# Editing a minibinder against a secreted protein from Pseudomonadota

Target sequence: MRRLLSTAAIIAIGLTPLAAKPAAAQGYQIDCAILLCLAGGWPPSVPCARARAEFIRRITPWPVEPPLQIWRCPMRAEFEAPNPVERLYRLAGFNPGPAVSLPRERETLQLAQAVGRAADIDVTDPAFNFIRSIDVFQVTARQREGRDDCNRYASVRRGTYDQDGQFRWQNSSISALPPAFRGAERYGQNCPDIWVRAVFVDWEDFEGTYGFEQVNY

Starting binder, 68 residues: MSLIERFFEAYERLSREYPDYRDKFRAMQEELLKMIEENPDDPQIKIIVELFFKLREIAKEEWERKNQ

This is the structural model for those sequences.
Amino acid sequence: MRRLLSTAAIIAIGLTPLAAKPAAAQGYQIDCAILLCLAGGWPPSVPCARARAEFIRRITPWPVEPPLQIWRCPMRAEFEAPNPVERLYRLAGFNPGPAVSLPRERETLQLAQAVGRAADIDVTDPAFNFIRSIDVFQVTARQREGRDDCNRYASVRRGTYDQDGQFRWQNSSISALPPAFRGAERYGQNCPDIWVRAVFVDWEDFEGTYGFEQVNY
Amino acid sequence: MSLIERFFEAYERLSREYPDYRDKFRAMQEELLKMIEENPDDPQIKIIVELFFKLREIAKEEWERKNQ
């Protein structure tokens, strides 16, 4: 616990977000940055380093939170248009004529906030489909040699995002863990000592590139 | 200049510079990350992030149509 907090605090100090305190007053930029950086494969940059640190902090107990909180990056746009330039201008709420005024910030924000608490991103939209690739596993596994047998215990929960962008836990098992998970490879084989408590997250970016993180606690 | 105005200016410039949409949106992402870093509390951040994803998907669909 202390190691993770110290590292995150050191990185965050230079940019001075109030991330160590309730970020409710600062919410838009971190959640939108997490979305952007995750989708783009976590490029090496100060904003993406900060976003990745918060992504990992959220899966660090206690409590384990959804690593991407889509509802904190409220967006709203659905339209049909005959070509991509027109789609862009309809999404932005302006006409590209010679003296085109950009959409009023307040009106655009009010529209985005009118969607309510549900995810403001339609994760069935191909532009956001990568969000459904995010899997979170909360894992406890123990294995130890007993008198005449092998004592085993495992508890696995899997967290996923549904079509509405809601994050939900469900029961799972050691056999469902991705190959990248470390610490339970020989669970159920012979009886080597195993003691693992971890939260693991994996994803694919919008180009399909696999990434993962594991937090042992 | 608003972040929406900066976003569209960058989009128009990078569209002329990069014929491949993947290179264009990689460069656009760098611009967005700078905007976020410089303006961490601007409510327009969420708008330009949505625009980025929607524009990328539109460009991807057109590229796929041309290249079947």
């Amino acid at each position: 616990m202390r190691r993770l907090l110290s590292t995150a605090a050191i990185i965050a100090i230079g940019l001075t977000p109030l991330a160590a305190k309730p970020a409710a007053a600062q919410g838009y930029q971190i959640d939108c940055a997490i979305l952007l950086c995750l989708a783009g494969g976590w490029p090496p940059s100060v904003p993406c380093a900060r976003a990745r640190a918060e992504f990992i902090r959220r899966i660090t107990p206690w409590p384990v939170e959804p690593p991407l909180q889509i509802w904190r990056c409220p967006m709203r746009a659905e339209f049909e248009a005959p070509n991509p330039v027109e789609r862009l201008y309809r999404l932005a709420g302006f006409n590209p004529g010679p003296a085109v005024s950009l959409p009023r910030e307040r009106e655009t924000l009010q529209l985005a906030q009118a969607v309510g608490r549900a995810a403001d991103i339609d994760v069935t939209d191909p532009a956001f489909n990568f969000i459904r690739s995010i899997d979170v596993f909360q894992v406890t596994a123990r294995q130890r040699e007993g008198r005449d047998d092998c004592n085993r215990y495992a508890s696995v929960r899997r967290g996923t995002y549904d079509q509405d962008g809601q994050f939900r836990w469900q029961n799972s098992s050691i056999s469902a863990l991705p190959p990248a998970f470390r610490g339970a490879e020989r669970y159920g084989q012979n009886c080597p000592d195993i003691w693992v408590r971890a939260v693991f997250v994996d994803w694919e970016d919008f180009e399909g590139t696999y990434g993962f993180e594991q937090v042992n606690y | 200049m608003s972040l929406i105005e900066r976003f569209f200016e960058a989009y128009e410039r990078l569209s002329r510079e990069y014929p491949d949409y993947r290179d264009k949106f990689r460069a656009m992402q760098e611009e967005l990350l700078k905007m976020i870093e410089e303006n961490p509390d601007d409510p327009q951040i969420k708008i330009i992030v949505e625009l980025f994803f929607k524009l990328r998907e539109i460009a991807k669909e057109e590229w796929e149509r041309k290249n079947q």

All structures and binding outcomes here come from computer prediction, and none is an experimental measurement.

## Glu57→Leu

What does Glu57→Leu do in the binder's third helix, where the glutamate rests on the target's Pro126 and Ala127?

The modelled interface improves, and this variant becomes the current lead. The binder shifts, but leucine keeps both partners. They are nonpolar, so a hydrocarbon side chain probably suits them better than a charged one.

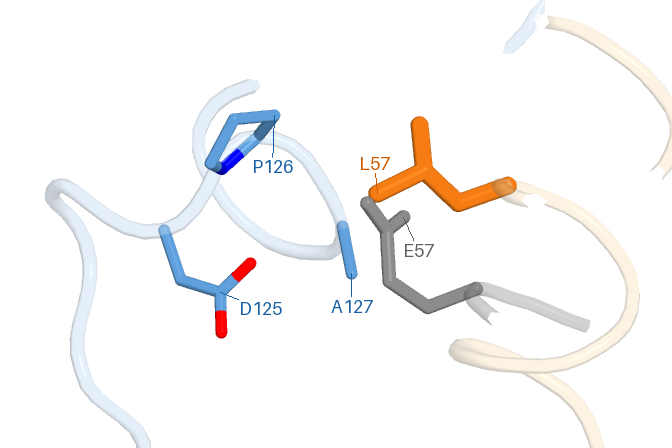
Glu57→Leu beside target Asp125, Pro126 and Ala127, with the old side chain gray, the new one orange and target residues blue. Only one of the repeated predictions is pictured each time, with dashes for its possible hydrogen bonds; only those that persist from model to model count as bonds in the text.

## Ile47→Glu

How does Ile47→Glu fare, given that this third-helix isoleucine touches the target's Leu91?

It comes out behind in the prediction and is dropped. Glutamate lies against target Ala77 and Phe79 instead, nonpolar neighbours that likely offer its charge little compensation.

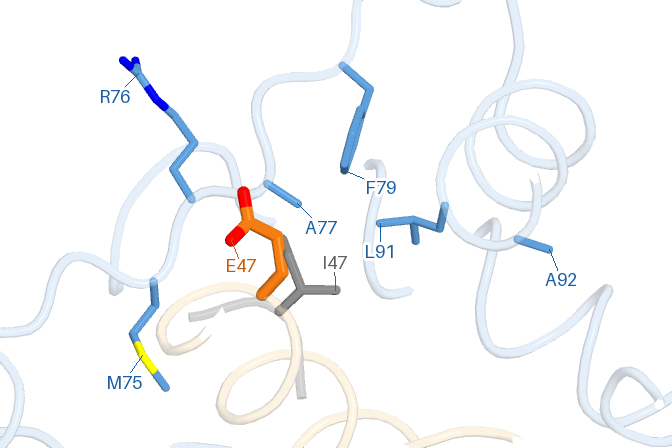
Ile47→Glu near target Ala77, Phe79 and Leu91.

## Leu33→Lys

In the binder's second helix, Leu33 nestles among target Ala33, Leu36, Cys37 and Pro47. What follows from Leu33→Lys?

Predicted affinity decreases sharply, and the lead stands. The variant cannot be placed reliably on the target, plausibly because burying a charge in this hydrophobic patch is costly.

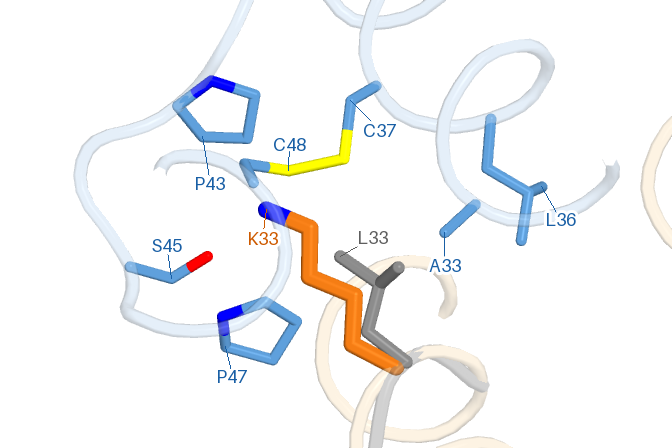
Leu33→Lys laid onto the earlier design's pose, near target Ala33, Leu36, Cys37 and Pro47.

## Ile58→Phe

What about Ile58→Phe, at a third-helix position touching target Gln110 and Leu111?

Predicted binding is about the same, so isoleucine stays. The ring finds no consistent partner, which suggests that the old contacts contribute little.

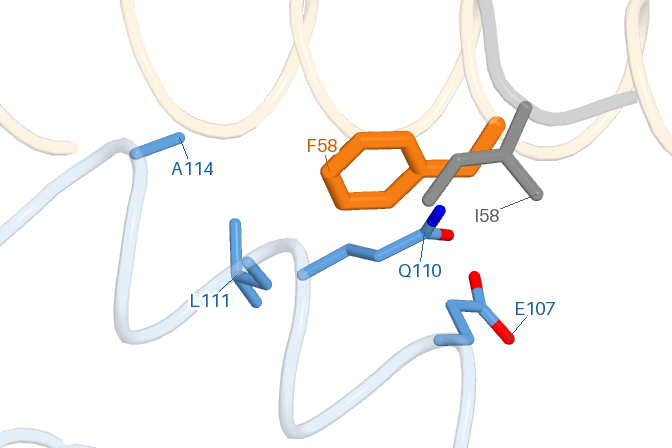
Ile58→Phe near target Gln110 and Leu111.

## Glu12→Gln

Glu12, in the binder's first helix, only grazes target Ser101. What does Glu12→Gln bring?

The prediction hardly moves, and the edit is not kept. Glutamine makes no lasting contact, so the charge at this fringe position seems to matter little.

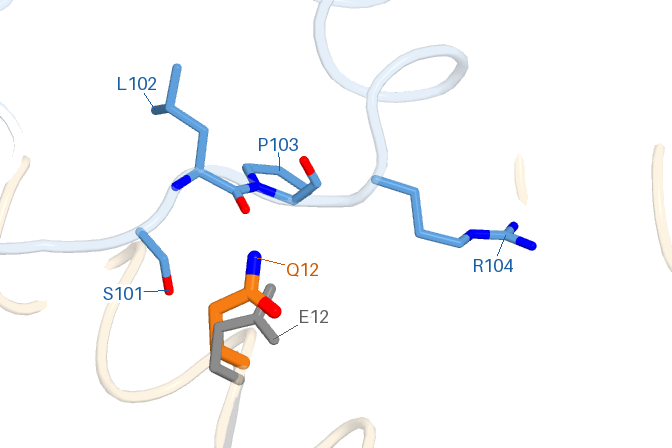
Glu12→Gln near target Ser101 and Leu102.

## Glu50→Met and Arg56→Glu

In the third helix, Glu50 touches target Met75 and Val115, while Arg56 lies on Phe206 and forms a salt bridge with Glu207. How do Glu50→Met and Arg56→Glu fare together?

The modelled interface deteriorates badly, and both are discarded. In a shifted pose, Met50 meets target Met75 and Phe79, and Glu56 keeps Phe206 but loses the salt bridge. Placing an acid near Glu207 is a plausible cause, though neither edit is tested alone.

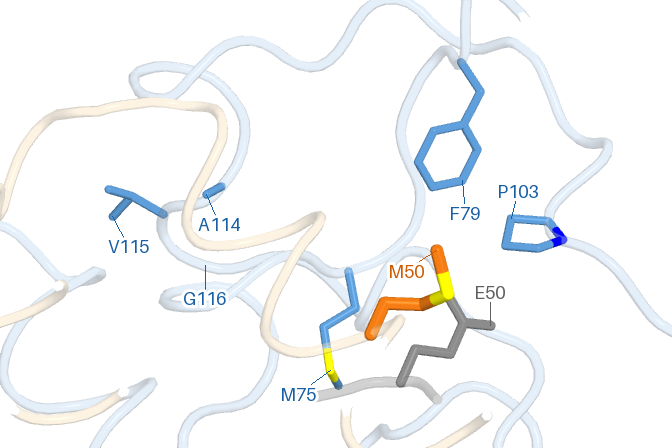
Glu50→Met near target Met75, Phe79 and Val115.

## Gln29→Pro

The binder's Gln29, in the second helix, hydrogen-bonds to the backbone of target Leu36 and touches target Pro43. What is the effect of Gln29→Pro?

It is predicted to diminish binding greatly, so glutamine remains. The binder shifts, and proline touches Leu36 without the hydrogen bond. Losing that bond probably hurts, and proline, which lacks a backbone NH, may also distort the helix.

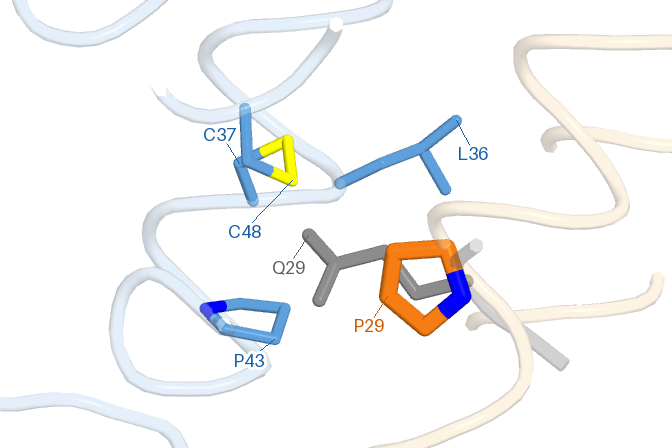
Gln29→Pro, with the old binder laid onto the new pose, near target Leu36, Cys37 and Pro43.

## Glu50→Ile, Phe53→Leu and Arg56→Val

The third helix's Phe53 sits among target Leu35, Leu36, Ala39, Phe128, Phe130 and Phe206. Glu50 touches target Met75 and Val115, and Arg56 meets Phe206 and Glu207. What happens with Glu50→Ile, Phe53→Leu and Arg56→Val?

The trio comes out behind in the prediction and is set aside. The pose changes: Ile50 reaches target Ile121 and Phe128, Leu53 loses Leu36 and Ala39, and Val56 retains only Phe206. A less filled pocket and the missing salt bridge could both contribute.

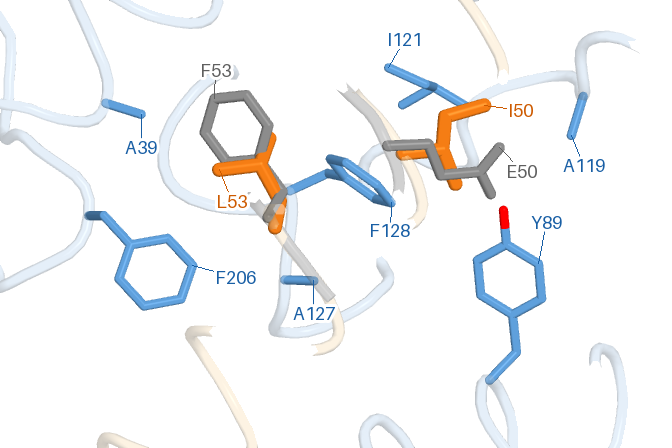
Phe53→Leu and Glu50→Ile near target Ala39, Ile121, Phe128 and Phe206.

## Ile36→Arg and Leu51→Phe

The binder's Ile36, in the second helix, touches target Gln29, and its Leu51, in the third, touches target Leu88 and Leu111. What do Ile36→Arg and Leu51→Phe do?

Predicted affinity decreases steeply, and neither is kept. No dependable binding pose emerges. Arginine adds charge and both edits add bulk, so either might disturb the fit.

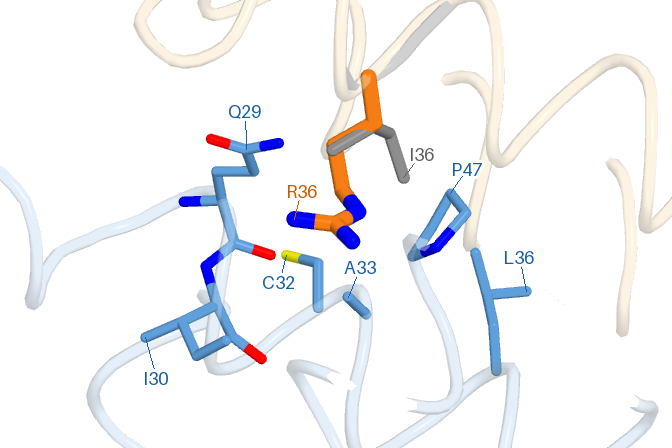
Ile36→Arg laid onto the earlier design's pose, near target Gln29, Cys32 and Ala33.

## Phe53→Leu

What does Phe53→Leu do alone, in the pocket formed by target Leu35, Leu36, Ala39, Phe128, Phe130 and Phe206?

The variant falls far behind in the prediction, and phenylalanine stays. The binder shifts, and leucine loses Leu36, Ala39 and Phe130. The pocket apparently needs the ring's size and shape as well as hydrophobicity. The earlier triple edit does less harm, so its other edits may partly compensate.

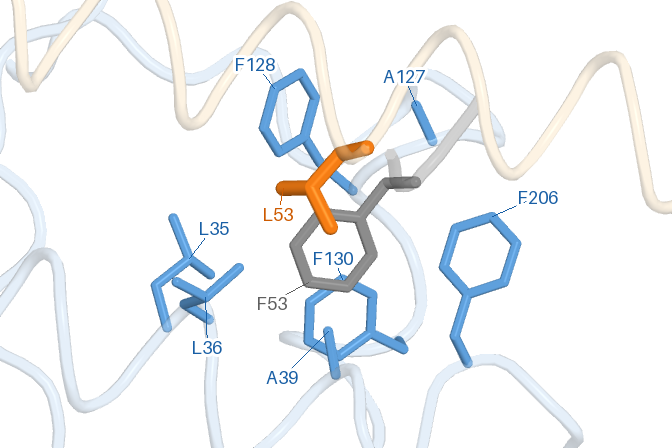
Phe53→Leu among target Leu35, Leu36, Ala39, Phe128, Phe130 and Phe206.

## Pro43→Glu and Glu50→Tyr

Early in the binder's third helix, Pro43 brushes target Tyr28, and further along Glu50 touches target Met75 and Val115. How do Pro43→Glu and Glu50→Tyr fare?

Together they are predicted to boost binding, and both join Leu57 in the current lead. Glu43 has no stable partner, whereas Tyr50 lies against target Met75 and Phe128 and hydrogen-bonds to the backbone of Ala114. Tyrosine offers a ring and a polar tip, unlike the methionine and isoleucine tried here. That may explain the gain, though no variant isolates it.

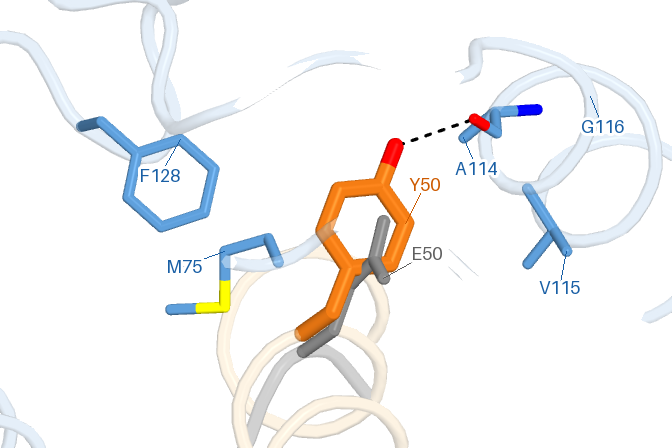
Glu50→Tyr near target Met75, Ala114 and Phe128.

## Ile58→Phe again

Ile58 now touches only target Gln110. What does Ile58→Phe do in this setting?

Predicted affinity is essentially unchanged, and the lead stands. The ring merely skims target Glu107, so the extra bulk seems to find nothing to fill.

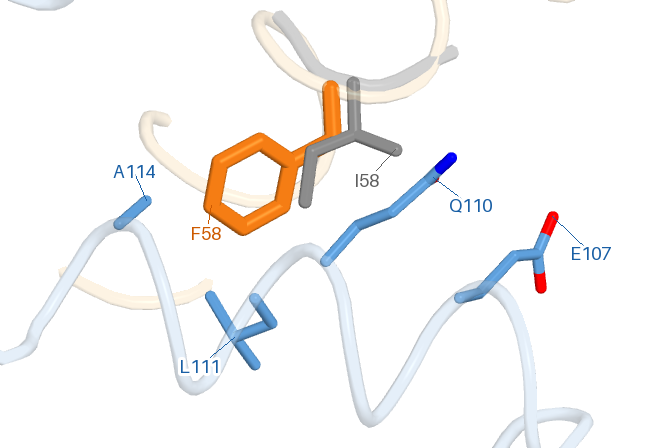
Ile58→Phe near target Glu107 and Gln110.

## Phe53→Arg

What comes of Phe53→Arg, where the ring is surrounded by target Leu35, Leu36, Ala39 and three phenylalanines?

The modelled interface deteriorates severely, and the edit is dropped. The binder has no trustworthy placement. Arginine is large, but its charge is probably unwelcome in such a nonpolar pocket.

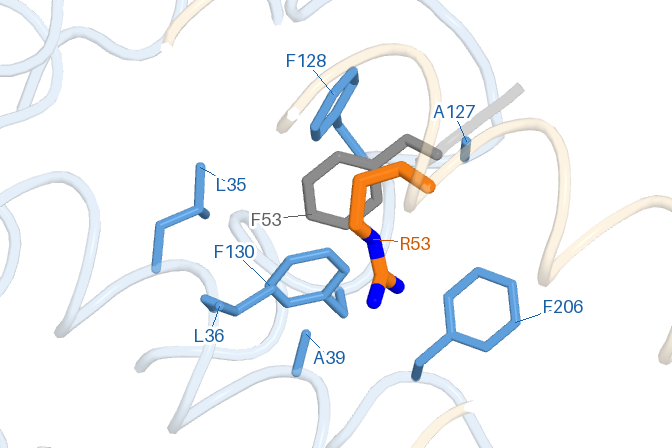
Phe53→Arg laid onto the earlier design's pose, among target Leu35, Leu36, Ala39, Phe128, Phe130 and Phe206.

## Glu12→Lys and Leu33→Pro

Glu12 grazes target Val100 and Ser101, while Leu33 touches target Ala33, Leu36, Cys37, Pro47 and Cys48. What is the result of Glu12→Lys with Leu33→Pro?

Predicted affinity decreases, and neither is carried forward. Lys12 keeps the same faint contacts, but Pro33 loses Ala33 and Leu36. Proline is the likelier cause, since it covers less of the patch and may strain the helix, but the edits are not separated.

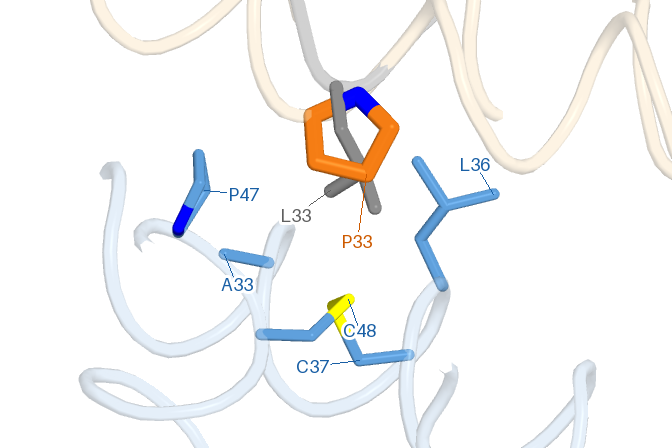
Leu33→Pro near target Ala33, Leu36, Cys37, Pro47 and Cys48.

## Ile36→Met, Pro40→Glu and Glu62→Arg

The binder's Ile36 touches target Gln29, its loop residue Pro40 touches target Gln26 and Gln29, and its third-helix Glu62 forms a salt bridge with target Arg106. What do Ile36→Met, Pro40→Glu and Glu62→Arg bring?

The variant comes out ahead in the prediction, and all three are kept. In a shifted pose, Met36 settles against target Tyr28, Cys32 and Ala33, while Glu40 only brushes Ala24, Ala25 and Gly27. Arg62 forms a salt bridge with target Glu107, despite lying near the like-charged Arg106. Flexible, uncharged methionine may fit this surface better, but the credit cannot be divided.

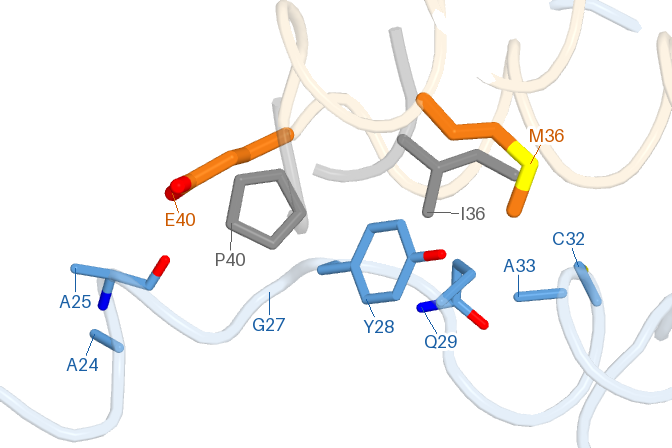
Ile36→Met and Pro40→Glu near target Ala24, Gly27, Tyr28, Gln29, Cys32 and Ala33.

## The final design

This last variant is the best overall, far ahead of the start in predicted binding and with a confidently modelled interface. It carries Ile36→Met, Pro40→Glu, Pro43→Glu, Glu50→Tyr, Glu57→Leu and Glu62→Arg.

Final sequence: MSLIERFFEAYERLSREYPDYRDKFRAMQEELLKMMEENEDDEQIKIIVYLFFKLRLIAKERWERKNQ

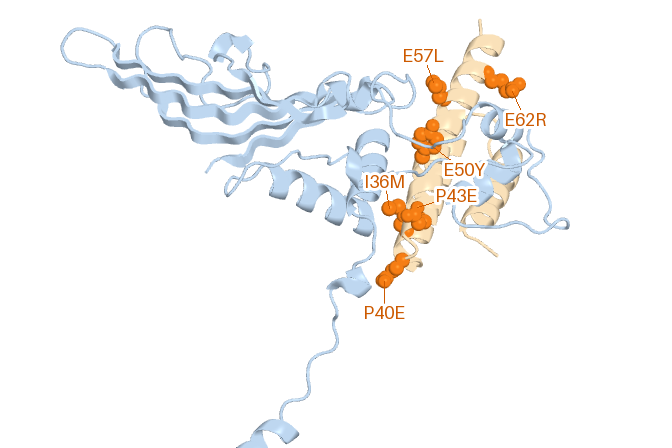
The final complex, with the target pale blue, the binder pale orange and the side chains that differ from the start as orange spheres.

## What does this target want from a binder?

The predictions favor a hydrophobic centre on the binder's second and third helices. Phe53 fills the pocket lined by target Leu35, Leu36, Phe128, Phe130 and Phe206, and Leu33 covers the patch around target Leu36 and Pro47. Nonpolar side chains are also preferred at binder position 47, by target Leu91, and at 57, by Pro126 and Ala127. Polar support comes from the binder's Gln29, bonded to the target backbone, and probably from Arg56, paired with target Glu207.

The binder's Tyr50, Met36 and Arg62 appear in favored combinations, though their individual worth is unknown. The edits at positions 12 and 58 offer no predicted gain. The predictions argue against charge at 33, 47 or 53, against shrinking Phe53 to leucine, and against proline at 29 and probably at 33.